Substitutions in a minibinder against a DUF2007 domain-containing protein

The target is a DUF2007 domain-containing protein from a Deltaproteobacteria bacterium.

Target sequence: MKRVTVLDNRFEADVFSDALSKEGIPHLVRSFEDTAYDGIYVSQKGWGEILVYEEHFERAKEIIEEARRGFD

Starting binder: NALIELYKRIFMRSASKEMKKLGVKDRKRLRREARRQVRKAESKLSEDASARKIRRVFFKAFKKMQREIRRAAAQ

All structures and binding effects here are computed predictions, and none rests on a measurement.

1. R52Y with F62N is predicted to be deleterious relative to the starting design. Binder Phe62 originally packs against target Asn9 and Phe11, while binder Arg52 only grazes target Arg69. The mutant has no reliable pose, so neither substitution can be singled out.

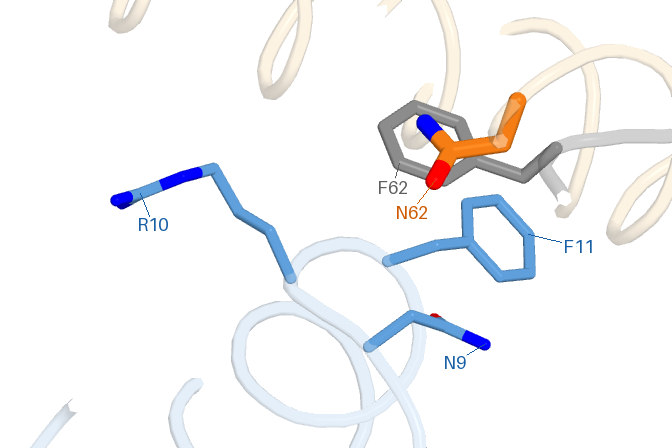
F62N near target Asn9, Arg10 and Phe11, with the old side chain gray, the new one orange and target residues blue. In every panel, a dashed line is a polar contact in that particular model; the text goes by what most predictions agree on, which may be fewer bonds.

2. L6Y and K21R together are predicted to be beneficial, and this mutant becomes the incumbent. On the binder's first helix, Leu6 only brushes target Asp18, whereas Tyr6 hydrogen-bonds to it. Binder Arg21 gives up the lysine's salt bridge to target Asp34 and sits near the like charge of target Arg10. Binder Glu18 gains a hydrogen bond to target Trp47. The new bonds may outweigh the less favorable charges.

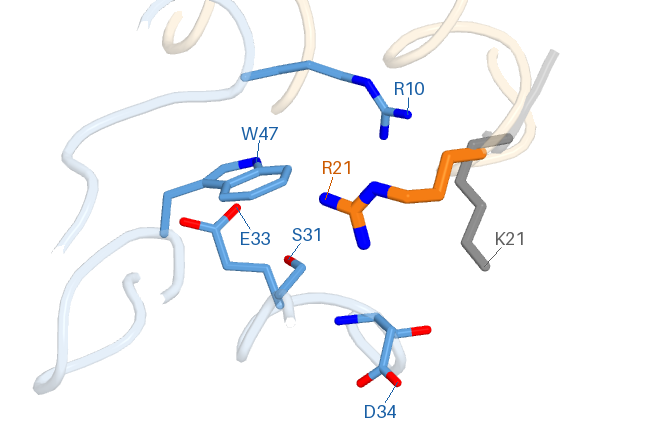
K21R with target Arg10, Glu33 and Asp34.

3. Alone, Q66M is predicted to be deleterious. Gln66, on the binder's third helix, packs against target Asn9 and hydrogen-bonds to the backbone of target Arg10. Methionine lacks the amide for that bond and hardly reaches Asn9, a plausible cost in this pose.

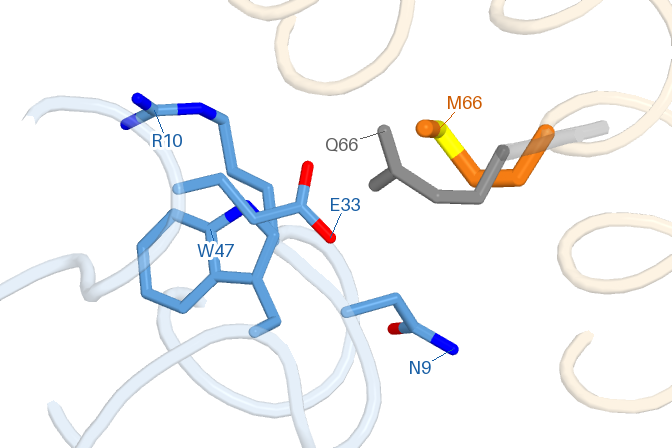
Q66M beside target Asn9 and Arg10.

4. The prediction for E18D with L22V is deleterious. Binder Asp18 keeps the salt bridge to target Arg10 but, one carbon shorter than glutamate, loses the hydrogen bond to target Trp47. Binder Val22 drops a marginal contact with target Glu33, and binder Arg70 loses its salt bridge to the same residue.

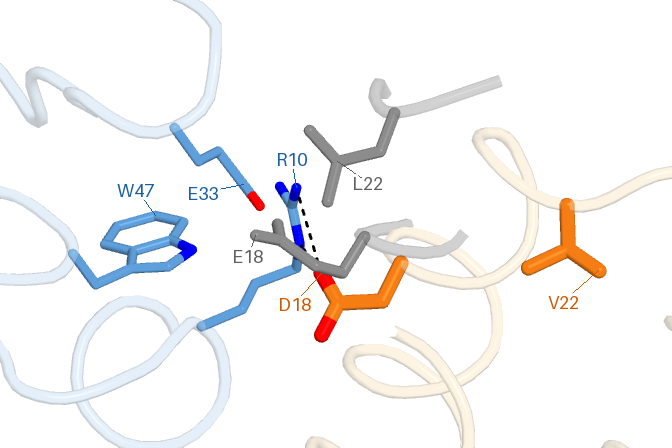
E18D and L22V with target Arg10, Glu33 and Trp47.

5. Combining K17R with F62S is predicted to be beneficial, and both are carried forward. Binder Arg17 retains the lysine's salt bridge to target Asp14. Binder Ser62 still packs against target Phe11 and adds a hydrogen bond to target Asn9, so a small hydroxyl may suit this partly polar spot. Binder Tyr6 gains packing on target Asp18, although binder Ser14 loses its bond to target Asp14.

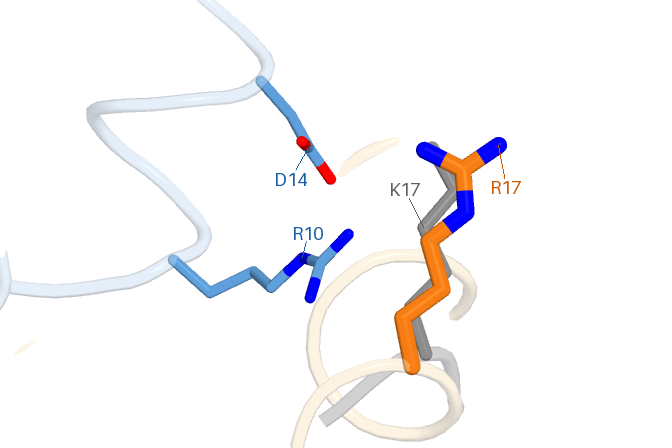
K17R beside target Arg10 and Asp14.

6. R17W plus K63T is predicted to be strongly deleterious. Binder Trp17 abandons the salt bridge to target Asp14 and lies against target Glu33, Gly46 and Trp47, while binder Thr63 makes no lasting contact. The pose shifts, separating binder Tyr6 from target Asp18 and binder Tyr7 from target Val15. The new aromatic packing apparently fails to compensate.

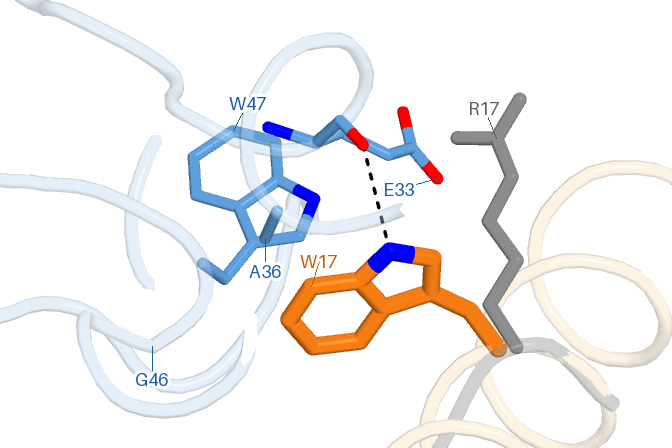
R17W with target Glu33, Gly46 and Trp47, the old binder overlaid on the new pose.

7. The triple mutant F59R, K63E, Q66M is predicted to be highly deleterious, and no dependable pose emerges. In the incumbent, binder Phe59 touches target Phe11, Glu12, Val15, Phe16 and Phe71. A charge may fit poorly on this mostly hydrophobic patch, but the other two substitutions could also contribute.

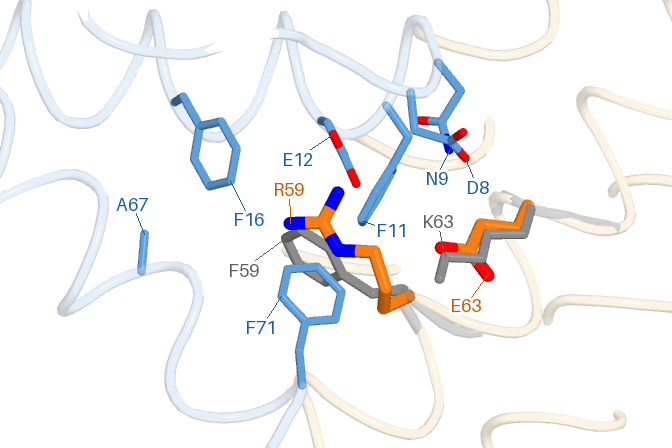
F59R and K63E overlaid on the earlier pose, near target Asp8, Phe11, Phe16 and Phe71.

8. E18D by itself is predicted to be strongly deleterious. Binder Asp18 forms a salt bridge with target Arg10, but loses glutamate's packing and hydrogen bond with target Trp47 and lies near the negative charge of target Glu33. Binder Gln66 also loses its bond to the target backbone. The shorter side chain may place its charge less well.

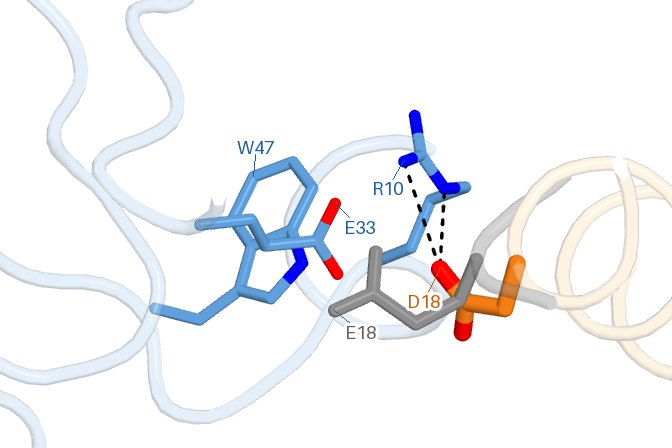
E18D among target Arg10, Glu33 and Trp47.

9. Together, F11I, E18W and S62I are predicted to be very deleterious. They remove the contact between binder Phe11 and target Phe11, along with the side chains that hydrogen-bond to target Trp47 and Asn9. The mutant cannot be placed with confidence, leaving each substitution's share unknown.

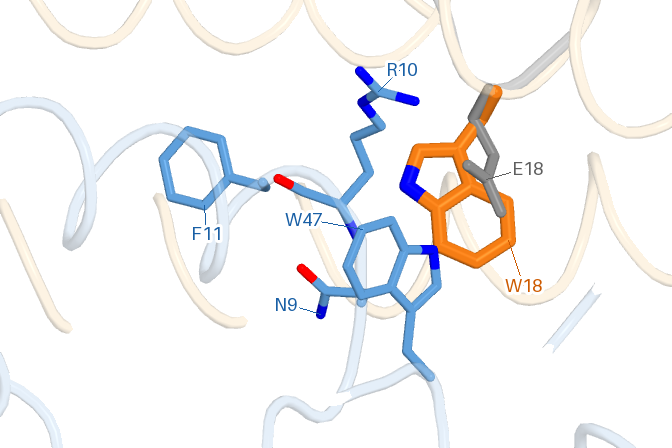
E18W overlaid on the earlier pose, near target Arg10 and Trp47.

10. For R21K with Q66K, the predicted effect is strongly deleterious, with no trustworthy pose. The incumbent's Arg21 hydrogen-bonds to target Ser31, and its Gln66 to the backbone of target Arg10. Lysine at 21 is compatible with the starting pose, so suspicion leans toward the added positive charge at 66, near target Arg10.

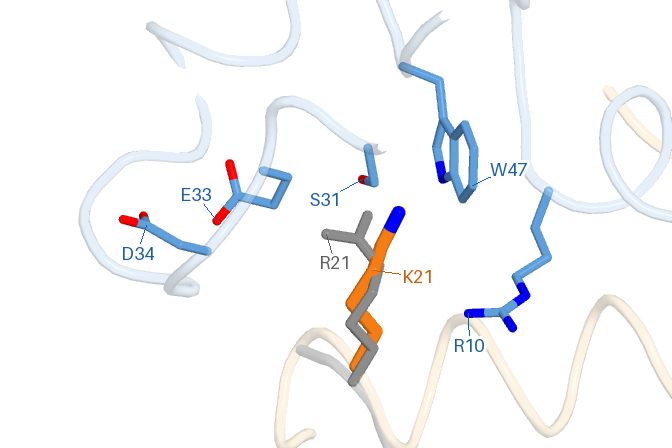
R21K overlaid on the earlier pose, with target Ser31, Glu33 and Asp34.

11. E18T with R56Q is predicted to be about neutral, and the incumbent stays. Binder Thr18 hydrogen-bonds to target Arg10 instead of Trp47, and binder Gln56 drops a faint contact with target Gly70. Binder Arg55 gains a backbone bond to target Ala67, while binder Ser62 and Gln66 each lose a hydrogen bond. The Trp47 bond thus seems dispensable, so its loss alone may not explain aspartate's result.

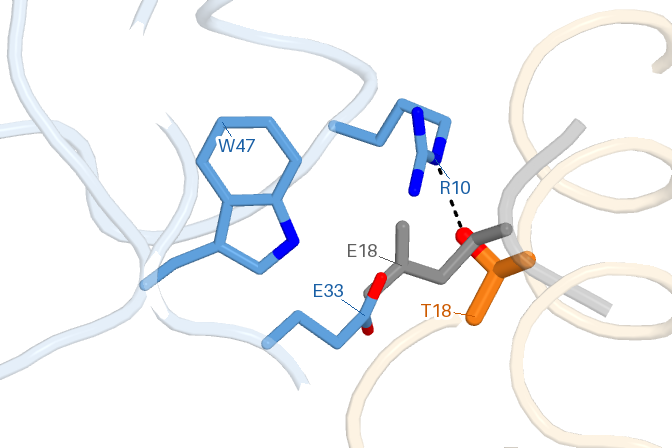
E18T with target Arg10, Glu33 and Trp47.

12. The single substitution F59G is predicted to be beneficial and gives a new incumbent. Binder Gly59 only skims target Asn9 and Phe11, surrendering the ring's broad hydrophobic contact. The pose shifts: binder Leu3 now packs against target Gly70 and Phe71, and binder Tyr6 against target Phe71, while binder Phe11 and Ser14 lose packing. Removing the bulky ring probably lets the helices settle into a better overall fit.

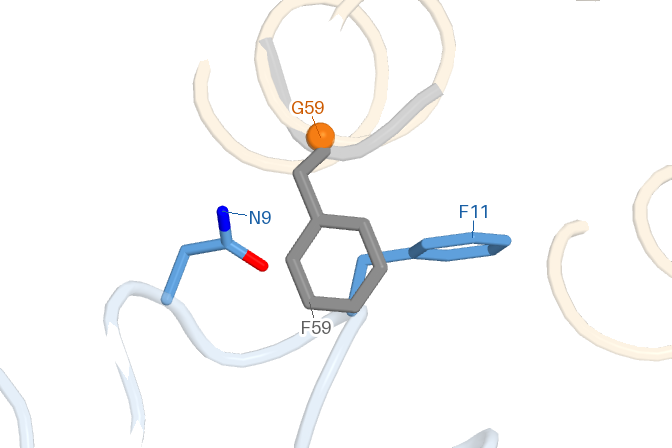
F59G near target Asn9 and Phe11, the old binder overlaid on the new pose.

13. Pairing Q66M with E68I is predicted to be strongly deleterious. Binder position 66 switches its packing from target Arg10 to Asn9, and position 68 has no stable target contact before or after. Farther away, binder Leu3 loses packing on target Phe71 and binder Tyr6 on target Asp18. Those losses may matter, but the local contacts do not explain them.

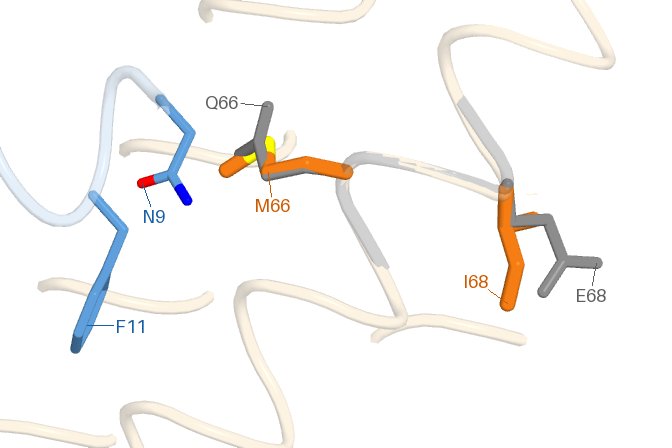
Q66M and E68I with target Asn9 and Phe11, the old binder overlaid on the new pose.

14. G59R and S62F are jointly predicted to be highly deleterious, and the pose becomes uncertain. Both put large side chains where small binder residues face target Phe11. Crowding is a reasonable guess: the starting design accommodates Phe62, but the shifted pose may leave less room.

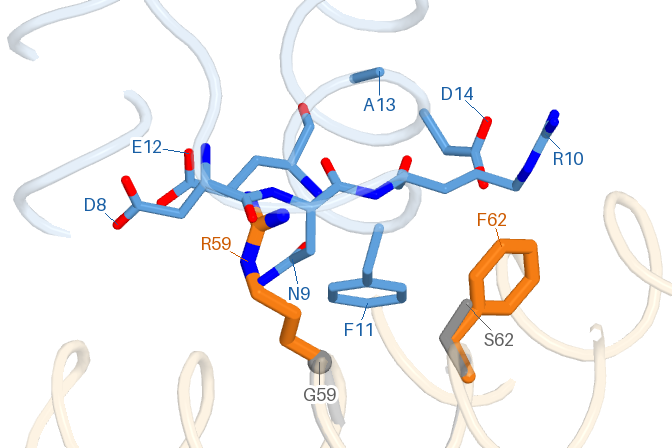
G59R and S62F overlaid on the earlier pose, near target Asn9, Phe11 and Glu12.

15. R31K, K63D and Q66M are predicted to be beneficial as a set, and all three enter the incumbent. Binder position 31, on the second helix, stays clear of the target. Binder Met66 packs against target Arg10, as glutamine does, and binder Asp63 lightly touches target Asn9 and Arg10. Swapping a positive charge for a negative one near that arginine may help. Given its earlier results, the value of Q66M seems to depend on its surroundings.

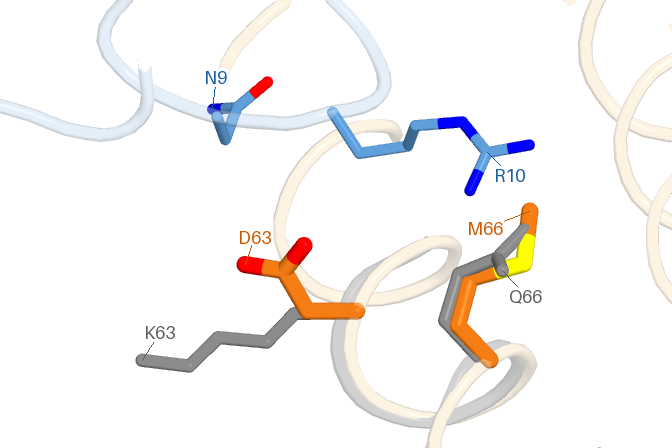
Q66M and K63D beside target Asn9 and Arg10.

16. A deleterious effect is predicted for Y6H, E18D and R55Y together. Binder His6 loses tyrosine's hydrogen bond to target Asp18 and its packing on target Phe71, and binder Asp18 no longer forms a salt bridge with target Arg10. Binder Tyr55 adds packing on target Phe11, Val15 and Phe16 but forfeits arginine's salt bridge to target Glu12. The extra hydrophobic contact appears insufficient to offset the polar losses.

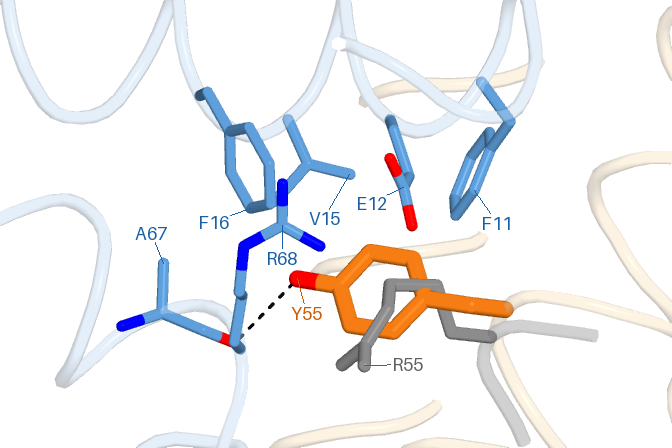
R55Y with target Phe11, Glu12, Val15 and Phe16.

17. F58L with M66D is predicted to be deleterious. Binder Leu58 still packs against target Phe11, and binder Asp66 trades packing on target Arg10 for a salt bridge. However, binder Glu18 loses its own bridge to that arginine, so the two acids may compete for one partner. Binder Arg55 also loses packing on target Glu12.

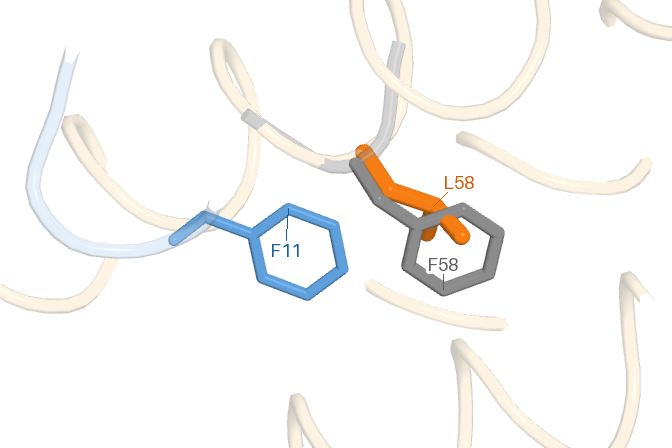
F58L against target Phe11.

18. The combination of L3H, Y7W and F11N is predicted to be severely deleterious and yields no credible pose. In the incumbent, binder Leu3 packs against target Gly70 and Phe71, binder Tyr7 covers target Phe11 and Val15, and binder Phe11 makes only a glancing contact. Added polarity and a larger ring may disrupt this hydrophobic face.

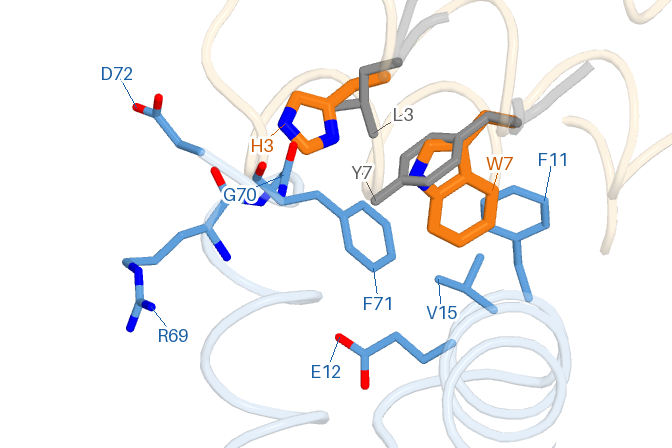
Y7W and L3H overlaid on the earlier pose, near target Phe11, Val15 and Phe71.

19. I10A with E18F is predicted to be strongly deleterious, leaving the pose unresolved. Binder Ile10 spans target Phe11, Asp14, Val15 and Asp18, which alanine is probably too small to do. Phenylalanine cannot reproduce the salt bridge from binder Glu18 to target Arg10. Either loss could be responsible.

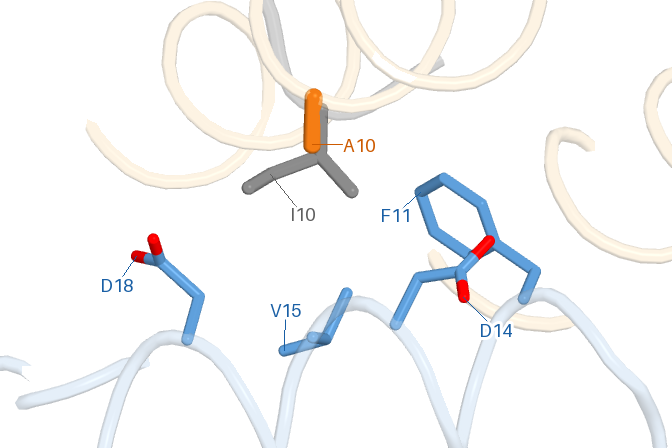
I10A overlaid on the earlier pose, with target Phe11, Asp14, Val15 and Asp18.

The best design overall is mutant 15, carrying L6Y, K17R, K21R, R31K, F59G, F62S, K63D and Q66M. It is predicted to be far better than the start, with a confidently modelled interface.

Final binder: NALIEYYKRIFMRSASREMKRLGVKDRKRLKREARRQVRKAESKLSEDASARKIRRVFGKASDKMMREIRRAAAQ

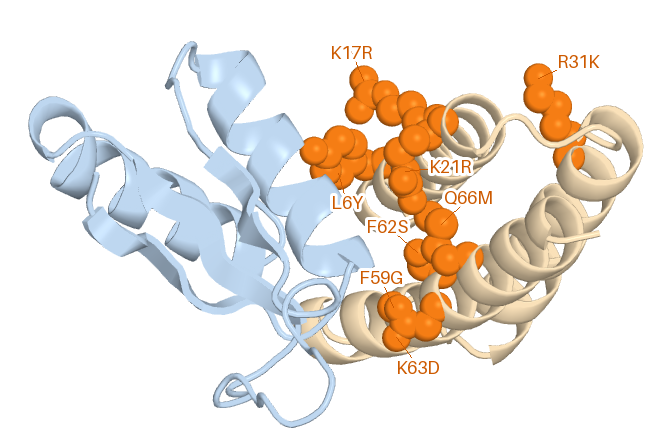
The final complex, with the target pale blue, the binder pale orange and side chains that differ from the start as orange spheres.

The predictions favor hydrophobic cover for target Phe11, Val15 and Phe71, supplied by binder Leu3, Tyr6, Tyr7, Ile10 and Phe58. Small residues at binder positions 59 and 62 complete this face, with the clearest evidence for glycine at 59.

Around that core, they favor polar partners for the target's charges. Binder Tyr6 and Arg13 engage target Asp18, binder Ser14 bonds to target Asp14, and binder Arg55 pairs with target Glu12 and the backbone of target Arg68. Target Arg10 takes a salt bridge from binder Glu18 and packing from binder Met66, with binder Asp63 nearby.

Aspartate at binder position 18 is disfavored. On weaker evidence from combined substitutions, so are aromatic residues at 17 or 18, arginine at 59, either charge at 66, and a smaller or more polar hydrophobic face on the first helix.